The target is profilin, a small actin-binding protein, here from the flatworm Macrostomum lignano. The site combines an arginine-rich loop with a neighboring helical surface of mixed charged and hydrophobic side chains.

Target sequence: MSEPSDWRRKRWQEWLKINICSEREDIVASVVSRRAPRPAPVLWGSTADPDSTPTESELRAILFAFLDPHEAYSAGLSLHGRRYRLLRAEPGLLFGRCVADDDYLYCLMAVNSALLVSFSTLEMAPYCEAVVQRAACYLHENSY

The starting design, a 91-residue minibinder: NVQELEDKYLKELLKIAKKYPKDLEKAEKEMKKVMKKAEKEMKKIAEENPELADELEDAKESLLSIMNYMLNKIKQALETGGKPSYLSYYN

Predicted starting complex, target first:
């Protein structure tokens, strides 16, 4: 019976809905383990439907982009099978735009043990970045 | 904090990749030294803190994954005729 792990995933989903999505359907968020052990990254929780996790290859490229974004700027990043152009990289932050749809953006925040992932429209991007940054601070302060 | 330890060694691996962007053999040799040091430190911490053993093993596997990713990028740059990789434009 896997109710404890299922319960934790539901708690993360609820936390994301409140703290990043603000109950909005046009903002989607997830929390993924920063560790990329074989065979796949660990999804802590997501507001996406269906739930999805970056592939191990996608996670490796993302983590490397936090260390050195040069290749990501030139080649882009893949996330859930979609291609994104990297627009900005700062310590612990990657911000990009979908290649196929210029109105869709991602914001990635690296925290201690986790990666916060958020998607929104271009219109919501400043709001989404702000709430993801506040959420990352909360996780850091609580030893995640 | 296991993540802080992992990040420390990831930064060391990145410095090596930037220092030897065209010398795969030397980059691999130096990175393996860093991994040996990381593994030794993680083993010591796991012996003193058994509850962290799984997390430390995951961190070790993550470091290996990123190291192999970096080495593959150096190899690909060399196979395209030895032109500077994107690393050389930003270092």
């Amino acid at each position: 019976m896997s109710e404890p792990s299922d319960w934790r995933r539901k708690r993360w989903q609820e936390w994301l809905k409140i703290n990043i999505c603000s109950e909005r359907e046009d903002i989607v968020a997830s929390v993924v383990s920063r560790r990329a052990p074989r065979p796949a990254p660990v999804l802590w929780g997501s507001t996406a439907d269906p739930d999805s996790t970056p592939t191990e290859s996608e996670l490796r490229a993302i983590l490397f982009a936090f260390l050195d974004p040069h290749e990501a700027y030139s080649a882009g990043l893949s996330l859930h099978g979609r291609r994104y152009r990297l627009l900005r990289a700062e310590p612990g932050l990657l911000f990009g735009r979908c290649v196929a749809d210029d109105d869709y953006l991602y914001c990635l925040m690296a925290v201690n043990s986790a990666l916060l992932v958020s998607f929104s429209t271009l219109e919501m991007a400043p709001y989404c970045e702000a709430v993801v940054q506040r959420a990352a601070c909360y996780l850091h302060e609580n030893s995640y | 904090n296991v993540q802080e330890l992992e990040d420390k060694y990831l930064k060391e691996l990145l410095k090596i990749a930037k220092k030897y962007p065209k010398d795969l053999e030397k980059a691999e040799k130096e990175m393996k030294k860093v991994m040996k040091k990381a593994e030794k430190e993680m083993k010591k911490i796991a012996e003193e803190n058994p509850e962290l053993a799984d997390e430390l093993e995951d961190a070790k596997e993550s470091l290996l994954s990123i190291m192999n990713y970096m080495l593959n990028k150096i190899k690909q740059a060399l196979e395209t005729g030895g032109k500077p990789s994107y690393l050389s434009y930003y270092n």

The binder meets this site with its first helix, third helix and tail. Each step makes one or two swaps in the current lead, the best design so far. Every structure and effect here comes from comparing computed models, and nothing is measured.

Step one makes Leu10→Met in the first helix and Glu61→Phe in the third. The leucine rests on the target's Leu67, and the glutamate forms a salt bridge with its Arg38. The pair is predicted to be affinity-reducing. The variant has no reliable placement on the target. Phenylalanine cannot replace the charge pairing, though either swap could be responsible.

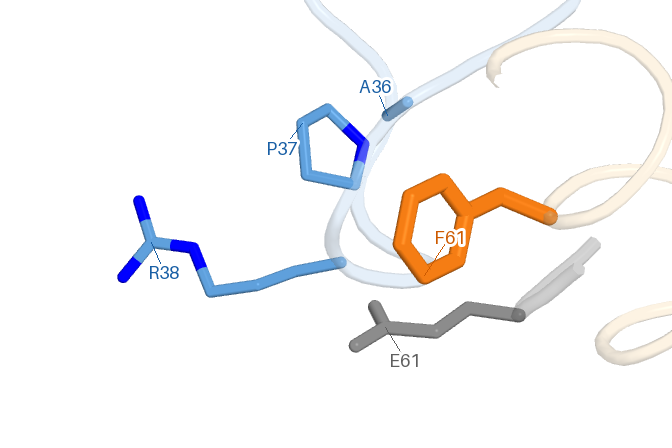
Glu61→Phe near the target's Pro37 and Arg38, with the old side chain gray, the new one orange and target residues blue. Only one of the repeated predictions is pictured each time, with dashes for its possible hydrogen bonds; the text goes by what most predictions agree on, which may be fewer bonds.

Step two tries Asn1→Lys and Tyr69→Asn. The binder's first residue only grazes the target's Asn112, while the third-helix tyrosine lies against its Arg60 and Phe64. As far as predicted binding goes, this is detrimental. The docking becomes uncertain, plausibly because asparagine is too small to cover what the ring does.

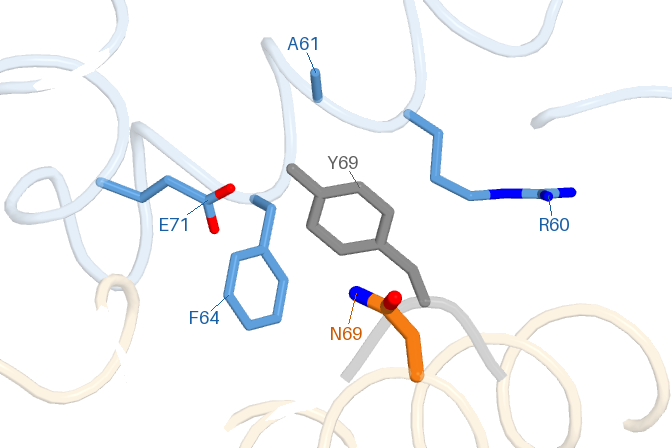
Tyr69→Asn beside the target's Arg60 and Phe64.

Step three changes the first helix with Gln3→Arg and Leu14→Ile. The glutamine contacts the target's Arg34 and Asn112, and the leucine its Phe64, Leu67 and Asp68. For this pair, modelled binding is lower. No clear binding arrangement emerges. Adding positive charge near the target's arginines is one suspect, and reshaping the hydrophobic contact is another.

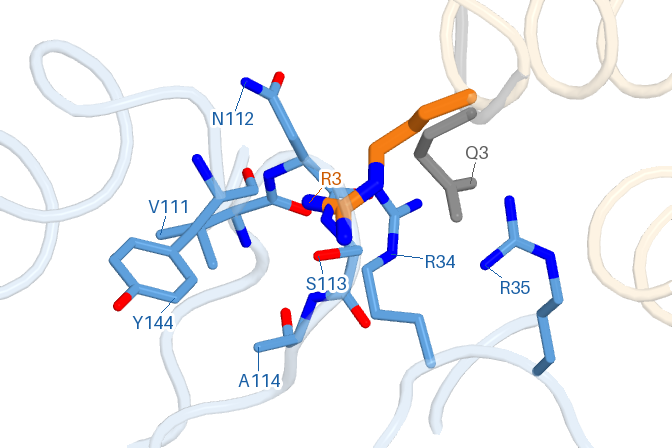
Gln3→Arg, overlaid on the earlier pose, near the target's Arg34, Arg35 and Asn112.

Step four is Leu10→Ile alone, at the contact with the target's Leu67. It appears detrimental to predicted binding, and again the binder's position is doubtful. Isoleucine is just as greasy but branches closer to the backbone, so shape seems to matter here.

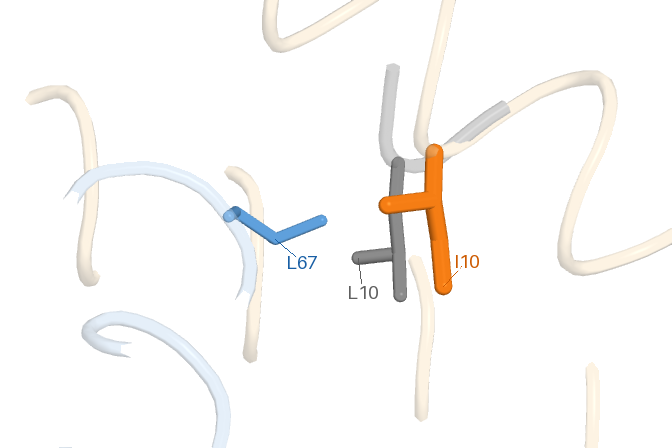
Leu10→Ile next to the target's Leu67.

Step five pairs Ser65→Asn with Lys73→Gln in the third helix. The serine hydrogen-bonds to the target's Arg60, and the lysine forms a salt bridge with its Glu71. The prediction classes this as affinity-reducing. No dependable pose results, perhaps because two polar links are disturbed at once, and the starting design stays in front.

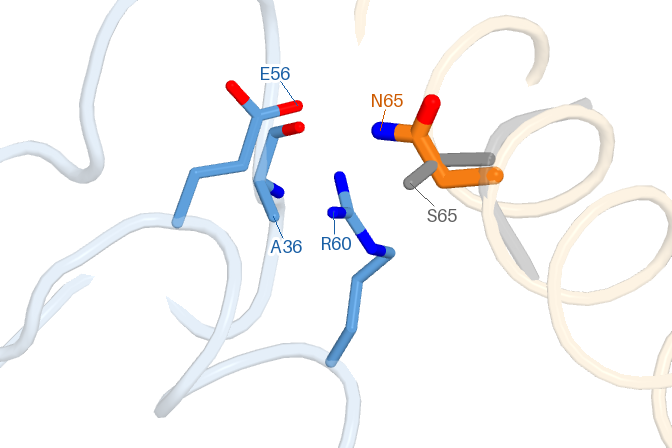
Ser65→Asn, overlaid on the earlier pose, near the target's Glu56 and Arg60.

Step six brings Ser62→Asn in the third helix and Tyr86→Glu in the tail. The serine brushes the target's Arg35 and Ala36, and the tyrosine sits on its Phe64. For predicted binding, the combination is neutral. The binder shifts, the asparagine makes only glancing contacts, and the glutamate finds no lasting partner. The binder's Gln3 and Asp7 let go of the target's Arg34, while its Lys18 gains a salt bridge to the target's Asp68, which may compensate. Neither swap is kept.

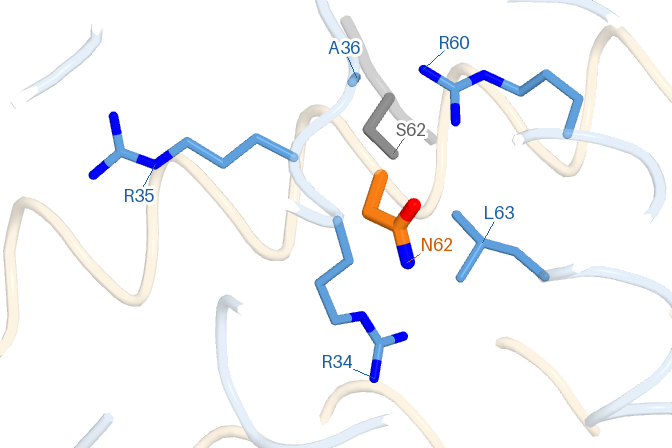
Ser62→Asn among the target's Arg34, Ala36, Arg60 and Leu63.

Step seven makes Ile66→Leu in the third helix and Tyr89→Ala in the tail. The isoleucine just reaches the target's Arg60 and Leu67, and the tyrosine has no consistent contact. Modelled binding is much higher, and this becomes the current lead. In a shifted pose, the leucine nestles against the target's Ala36, Arg60 and Phe64, and the alanine against its Ser57 and Glu58. The binder's Leu87 also settles onto the target's Phe64 and Ala65. Closer packing probably outweighs the loss of the polar links from binder Ser65 and Lys73, though the credit cannot be divided between the swaps.

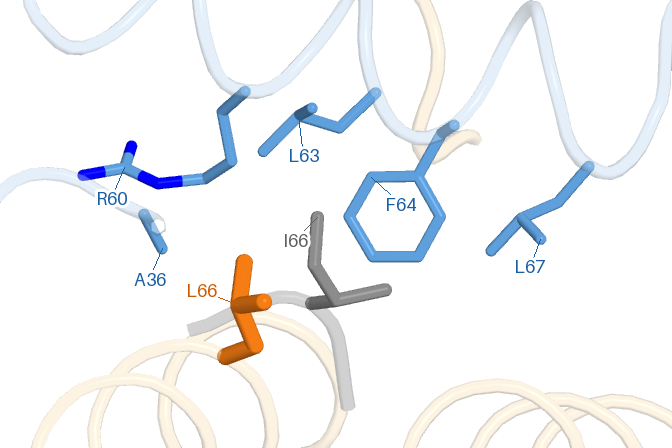
Ile66→Leu by the target's Ala36, Arg60 and Phe64.

Step eight tries Val2→Gln and Asp7→Tyr in the first helix. The valine skims the target's Arg35, and the aspartate forms a salt bridge with its Arg34. The pair appears strongly detrimental to computed binding. The complex no longer takes a convincing shape, and removing the acid is the likelier cause.

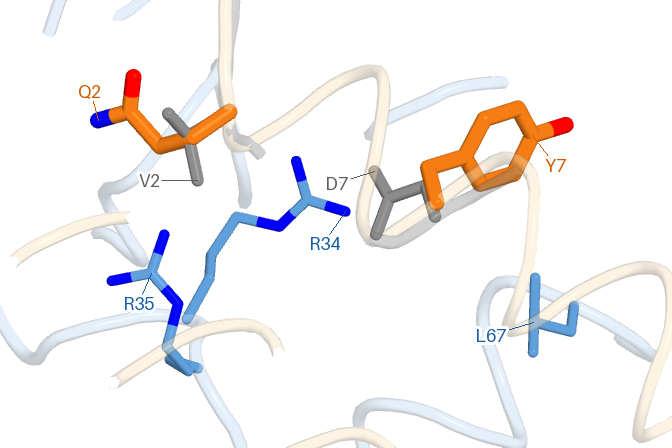
Asp7→Tyr and Val2→Gln, overlaid on the earlier pose, near the target's Arg34 and Arg35.

Step nine changes the third helix with Asp58→Glu and Ser65→Tyr. The aspartate pairs with the target's Arg38, while the serine now only brushes its Pro37. This is predicted to be affinity-enhancing, and both swaps join the current lead. The glutamate gives up the salt bridge, but the tyrosine spreads across the target's Pro37, Arg38 and Arg60 and hydrogen-bonds to its Glu56 and Arg60. A broad ring with a polar tip likely suits this mixed surface. The binder's Asn91 also gains hydrogen bonds to the target's Ser57 and Arg60.

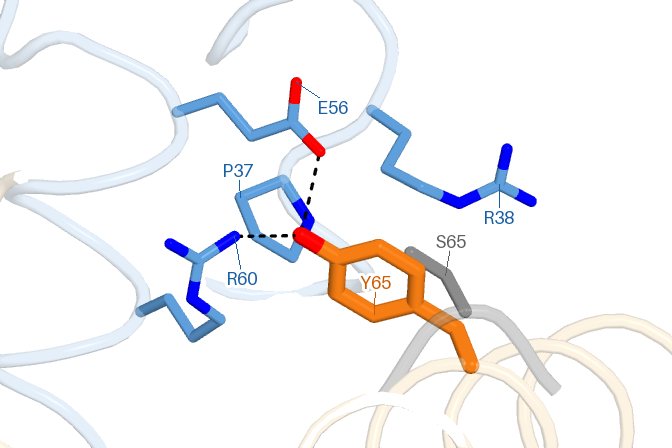
Ser65→Tyr among the target's Pro37, Arg38, Glu56 and Arg60.

Step ten combines Tyr69→Asp with Leu87→Val. The tyrosine covers the target's Arg60 and Phe64, and the tail leucine spans its Phe64, Ala65, Glu71, Ala72 and Ala75. As far as modelled binding goes, this is detrimental. The aspartate gains a salt bridge to that arginine but leaves the phenylalanine, and the valine no longer reaches the target's Ala75. The binder's Lys73 also ends up near the like-charged Arg60 of the target. New hydrogen bonds from the tail apparently cannot make up for all this.

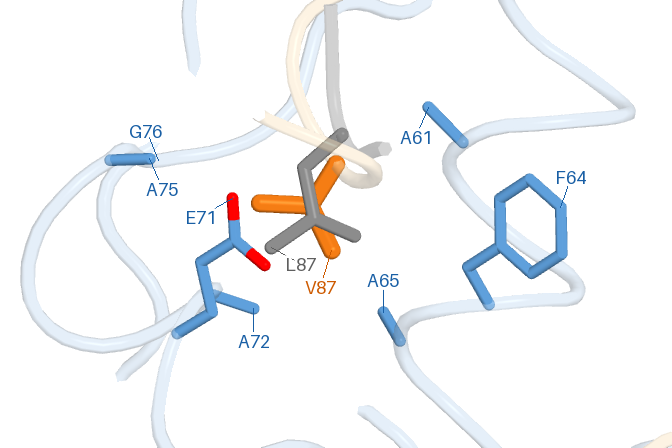
Leu87→Val near the target's Phe64, Ala65, Glu71 and Ala75.

Step eleven makes Ser62→Asn by itself, where the serine lightly touches the target's Ala36. Predicted binding is far lower. The binder moves, leaving the asparagine grazing different target residues (Ser22, Tyr127 and Arg134), and binder Asn91 loses its hydrogen bonds. The same swap was part of a neutral pair in step six, so the current lead's pose may have less room for it.

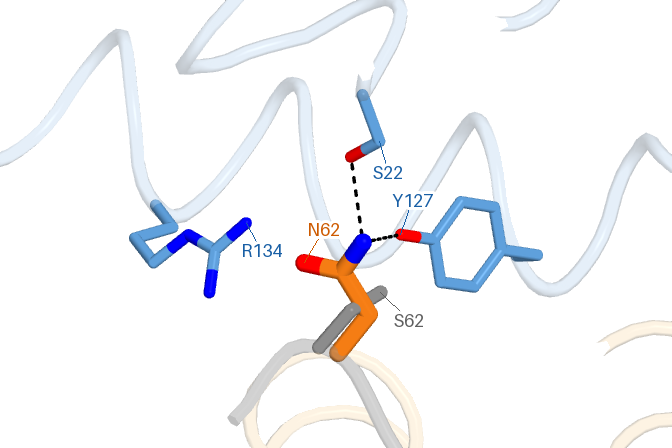
Ser62→Asn, with the old binder overlaid on the new pose, near the target's Ser22, Tyr127 and Arg134.

Step twelve is Leu14→Tyr, replacing a side chain that lies on the target's Phe64 and Leu67. It appears beneficial to computed binding and is carried forward. The tyrosine keeps both contacts and adds a hydrogen bond to the target's Asp68. The ring seems to serve the hydrophobic patch while its hydroxyl satisfies the acid at the edge.

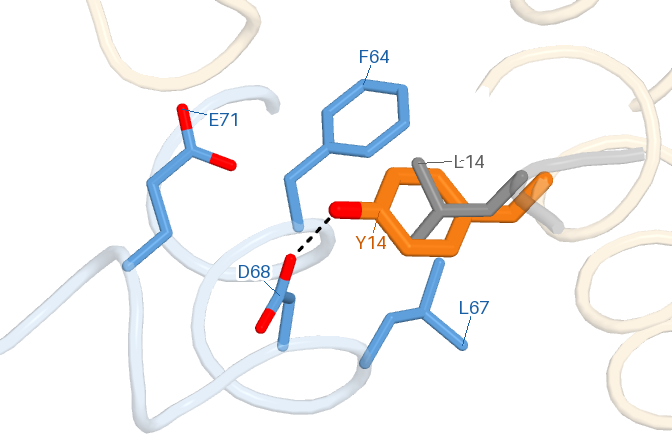
Leu14→Tyr by the target's Phe64, Leu67 and Asp68.

Step thirteen makes Glu6→Arg and Asp7→Leu, at first-helix acids that form salt bridges with the target's Arg35 and Arg34, respectively. The prediction is strongly affinity-reducing. No trustworthy pose remains, probably because both charge pairs vanish and a new positive charge faces an already positive loop.

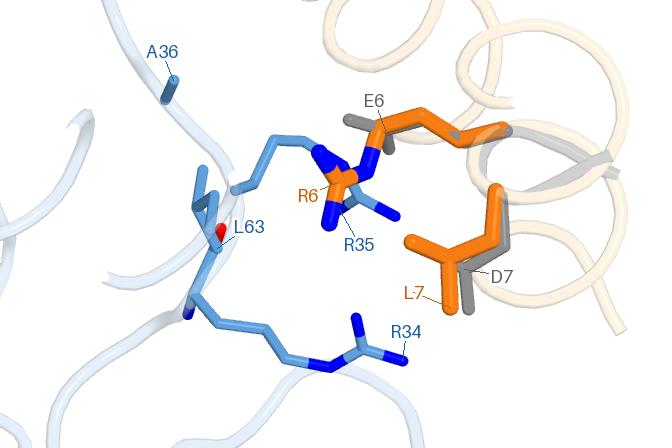
Glu6→Arg and Asp7→Leu, overlaid on the earlier pose, near the target's Arg34 and Arg35.

Step fourteen pairs Glu6→Gln with Leu87→Gln. The glutamate bridges to the target's Arg35, and the leucine covers a patch running from its Ala61 to its Ala75. For predicted binding, this is beneficial, and the current lead takes both swaps. Binder Gln6 hydrogen-bonds to the side chain and backbone of the target's Arg35, and binder Glu55, Glu58 and Ser62 gain contacts with the same arginine. That network may explain the improvement, since binder Gln87 covers less than leucine did, keeping only the target's Glu71, Ala72 and Ala75.

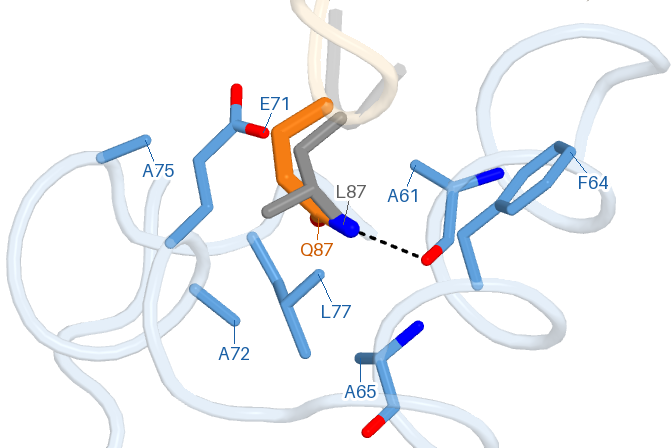
Leu87→Gln near the target's Glu71, Ala72 and Ala75.

Step fifteen applies Glu58→Asp and Tyr65→Ser. The glutamate now bridges to the target's Arg35, and the tyrosine touches its Pro37, Arg38, Glu56 and Arg60. Modelled binding is lower. The aspartate pairs with both of the target's loop arginines 35 and 38, but the serine holds only the latter. As in step nine, the ring's packing and hydrogen bonds look more valuable than an extra salt bridge.

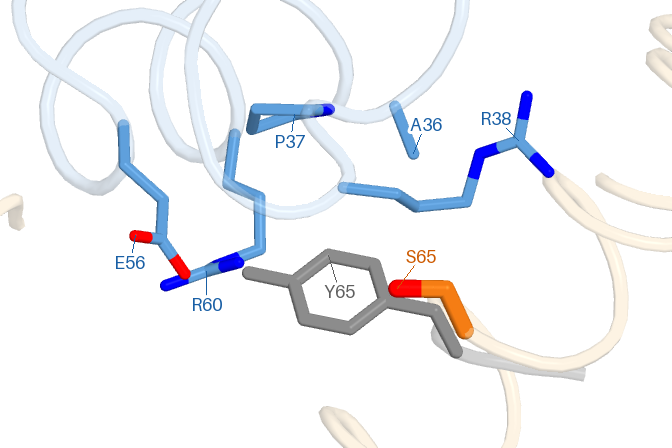
Tyr65→Ser near the target's Pro37, Arg38, Glu56 and Arg60.

Step sixteen makes Tyr14→Ile and Glu58→Asp. The tyrosine contacts the target's Phe64, Leu67 and Asp68, and the glutamate its Arg35. The pair appears highly detrimental to predicted binding. Isoleucine keeps the hydrophobic contacts but loses the hydrogen bond to the target's Asp68. The shorter acid hardly reaches the target's Arg35, whose backbone also loses its bonds to binder Gln6 and Ser62. Both losses probably contribute.

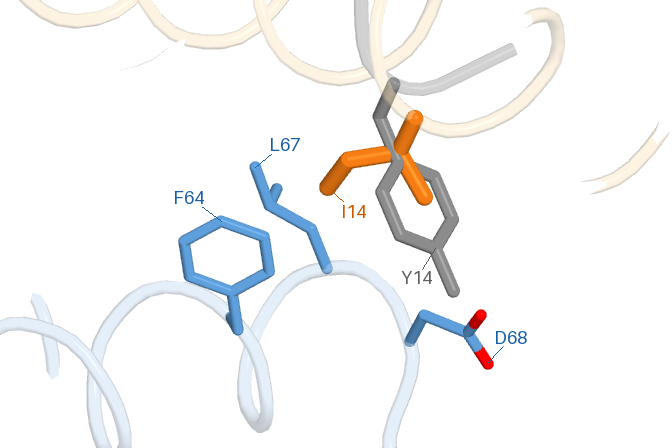
Tyr14→Ile by the target's Phe64, Leu67 and Asp68.

The best design overall comes from step fourteen and carries Glu6→Gln, Leu14→Tyr, Asp58→Glu, Ser65→Tyr, Ile66→Leu, Leu87→Gln and Tyr89→Ala. Its interface is confidently modelled, and it is predicted to bind far better than the start.

Its sequence: NVQELQDKYLKELYKIAKKYPKDLEKAEKEMKKVMKKAEKEMKKIAEENPELADELEEAKESLLYLMNYMLNKIKQALETGGKPSYQSAYN

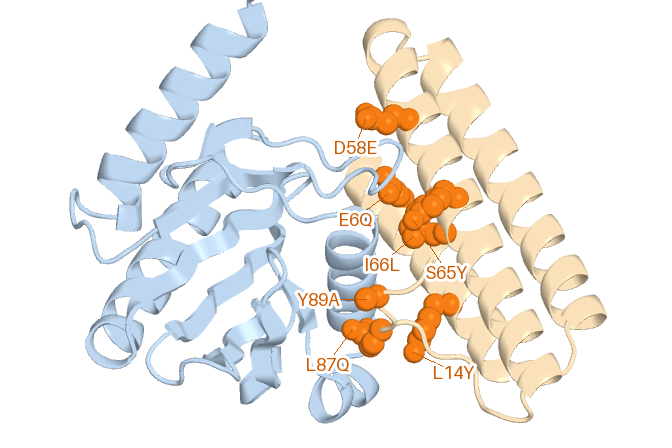
The whole final complex, with the target pale blue, the binder pale orange and the side chains that differ from the start as orange spheres.

So what does this profilin want? The predictions favor hydrophobic cover over its Phe64 and Leu67, supplied by leucines at binder positions 10 and 66, Met70 and Tyr69. They favor tyrosines where packing and hydrogen bonding can happen together: at binder position 14 for the target's Asp68, and at 65 for its Glu56 and Arg60.

Facing the arginine loop, they favor acids at binder positions 7, 55 and 58, glutamine at 6 and a small serine at 62. In the tail, alanine at 89 and glutamine at 87 accompany close contact with the target's helical surface. The models argue against positive charge near that loop, isoleucine at binder position 10, asparagine at 62 in the final pose, and shrinking the tyrosines at 14, 65 or 69. Most swaps come in pairs, so the evidence is firmest for the ones made alone, at positions 10, 14 and 62.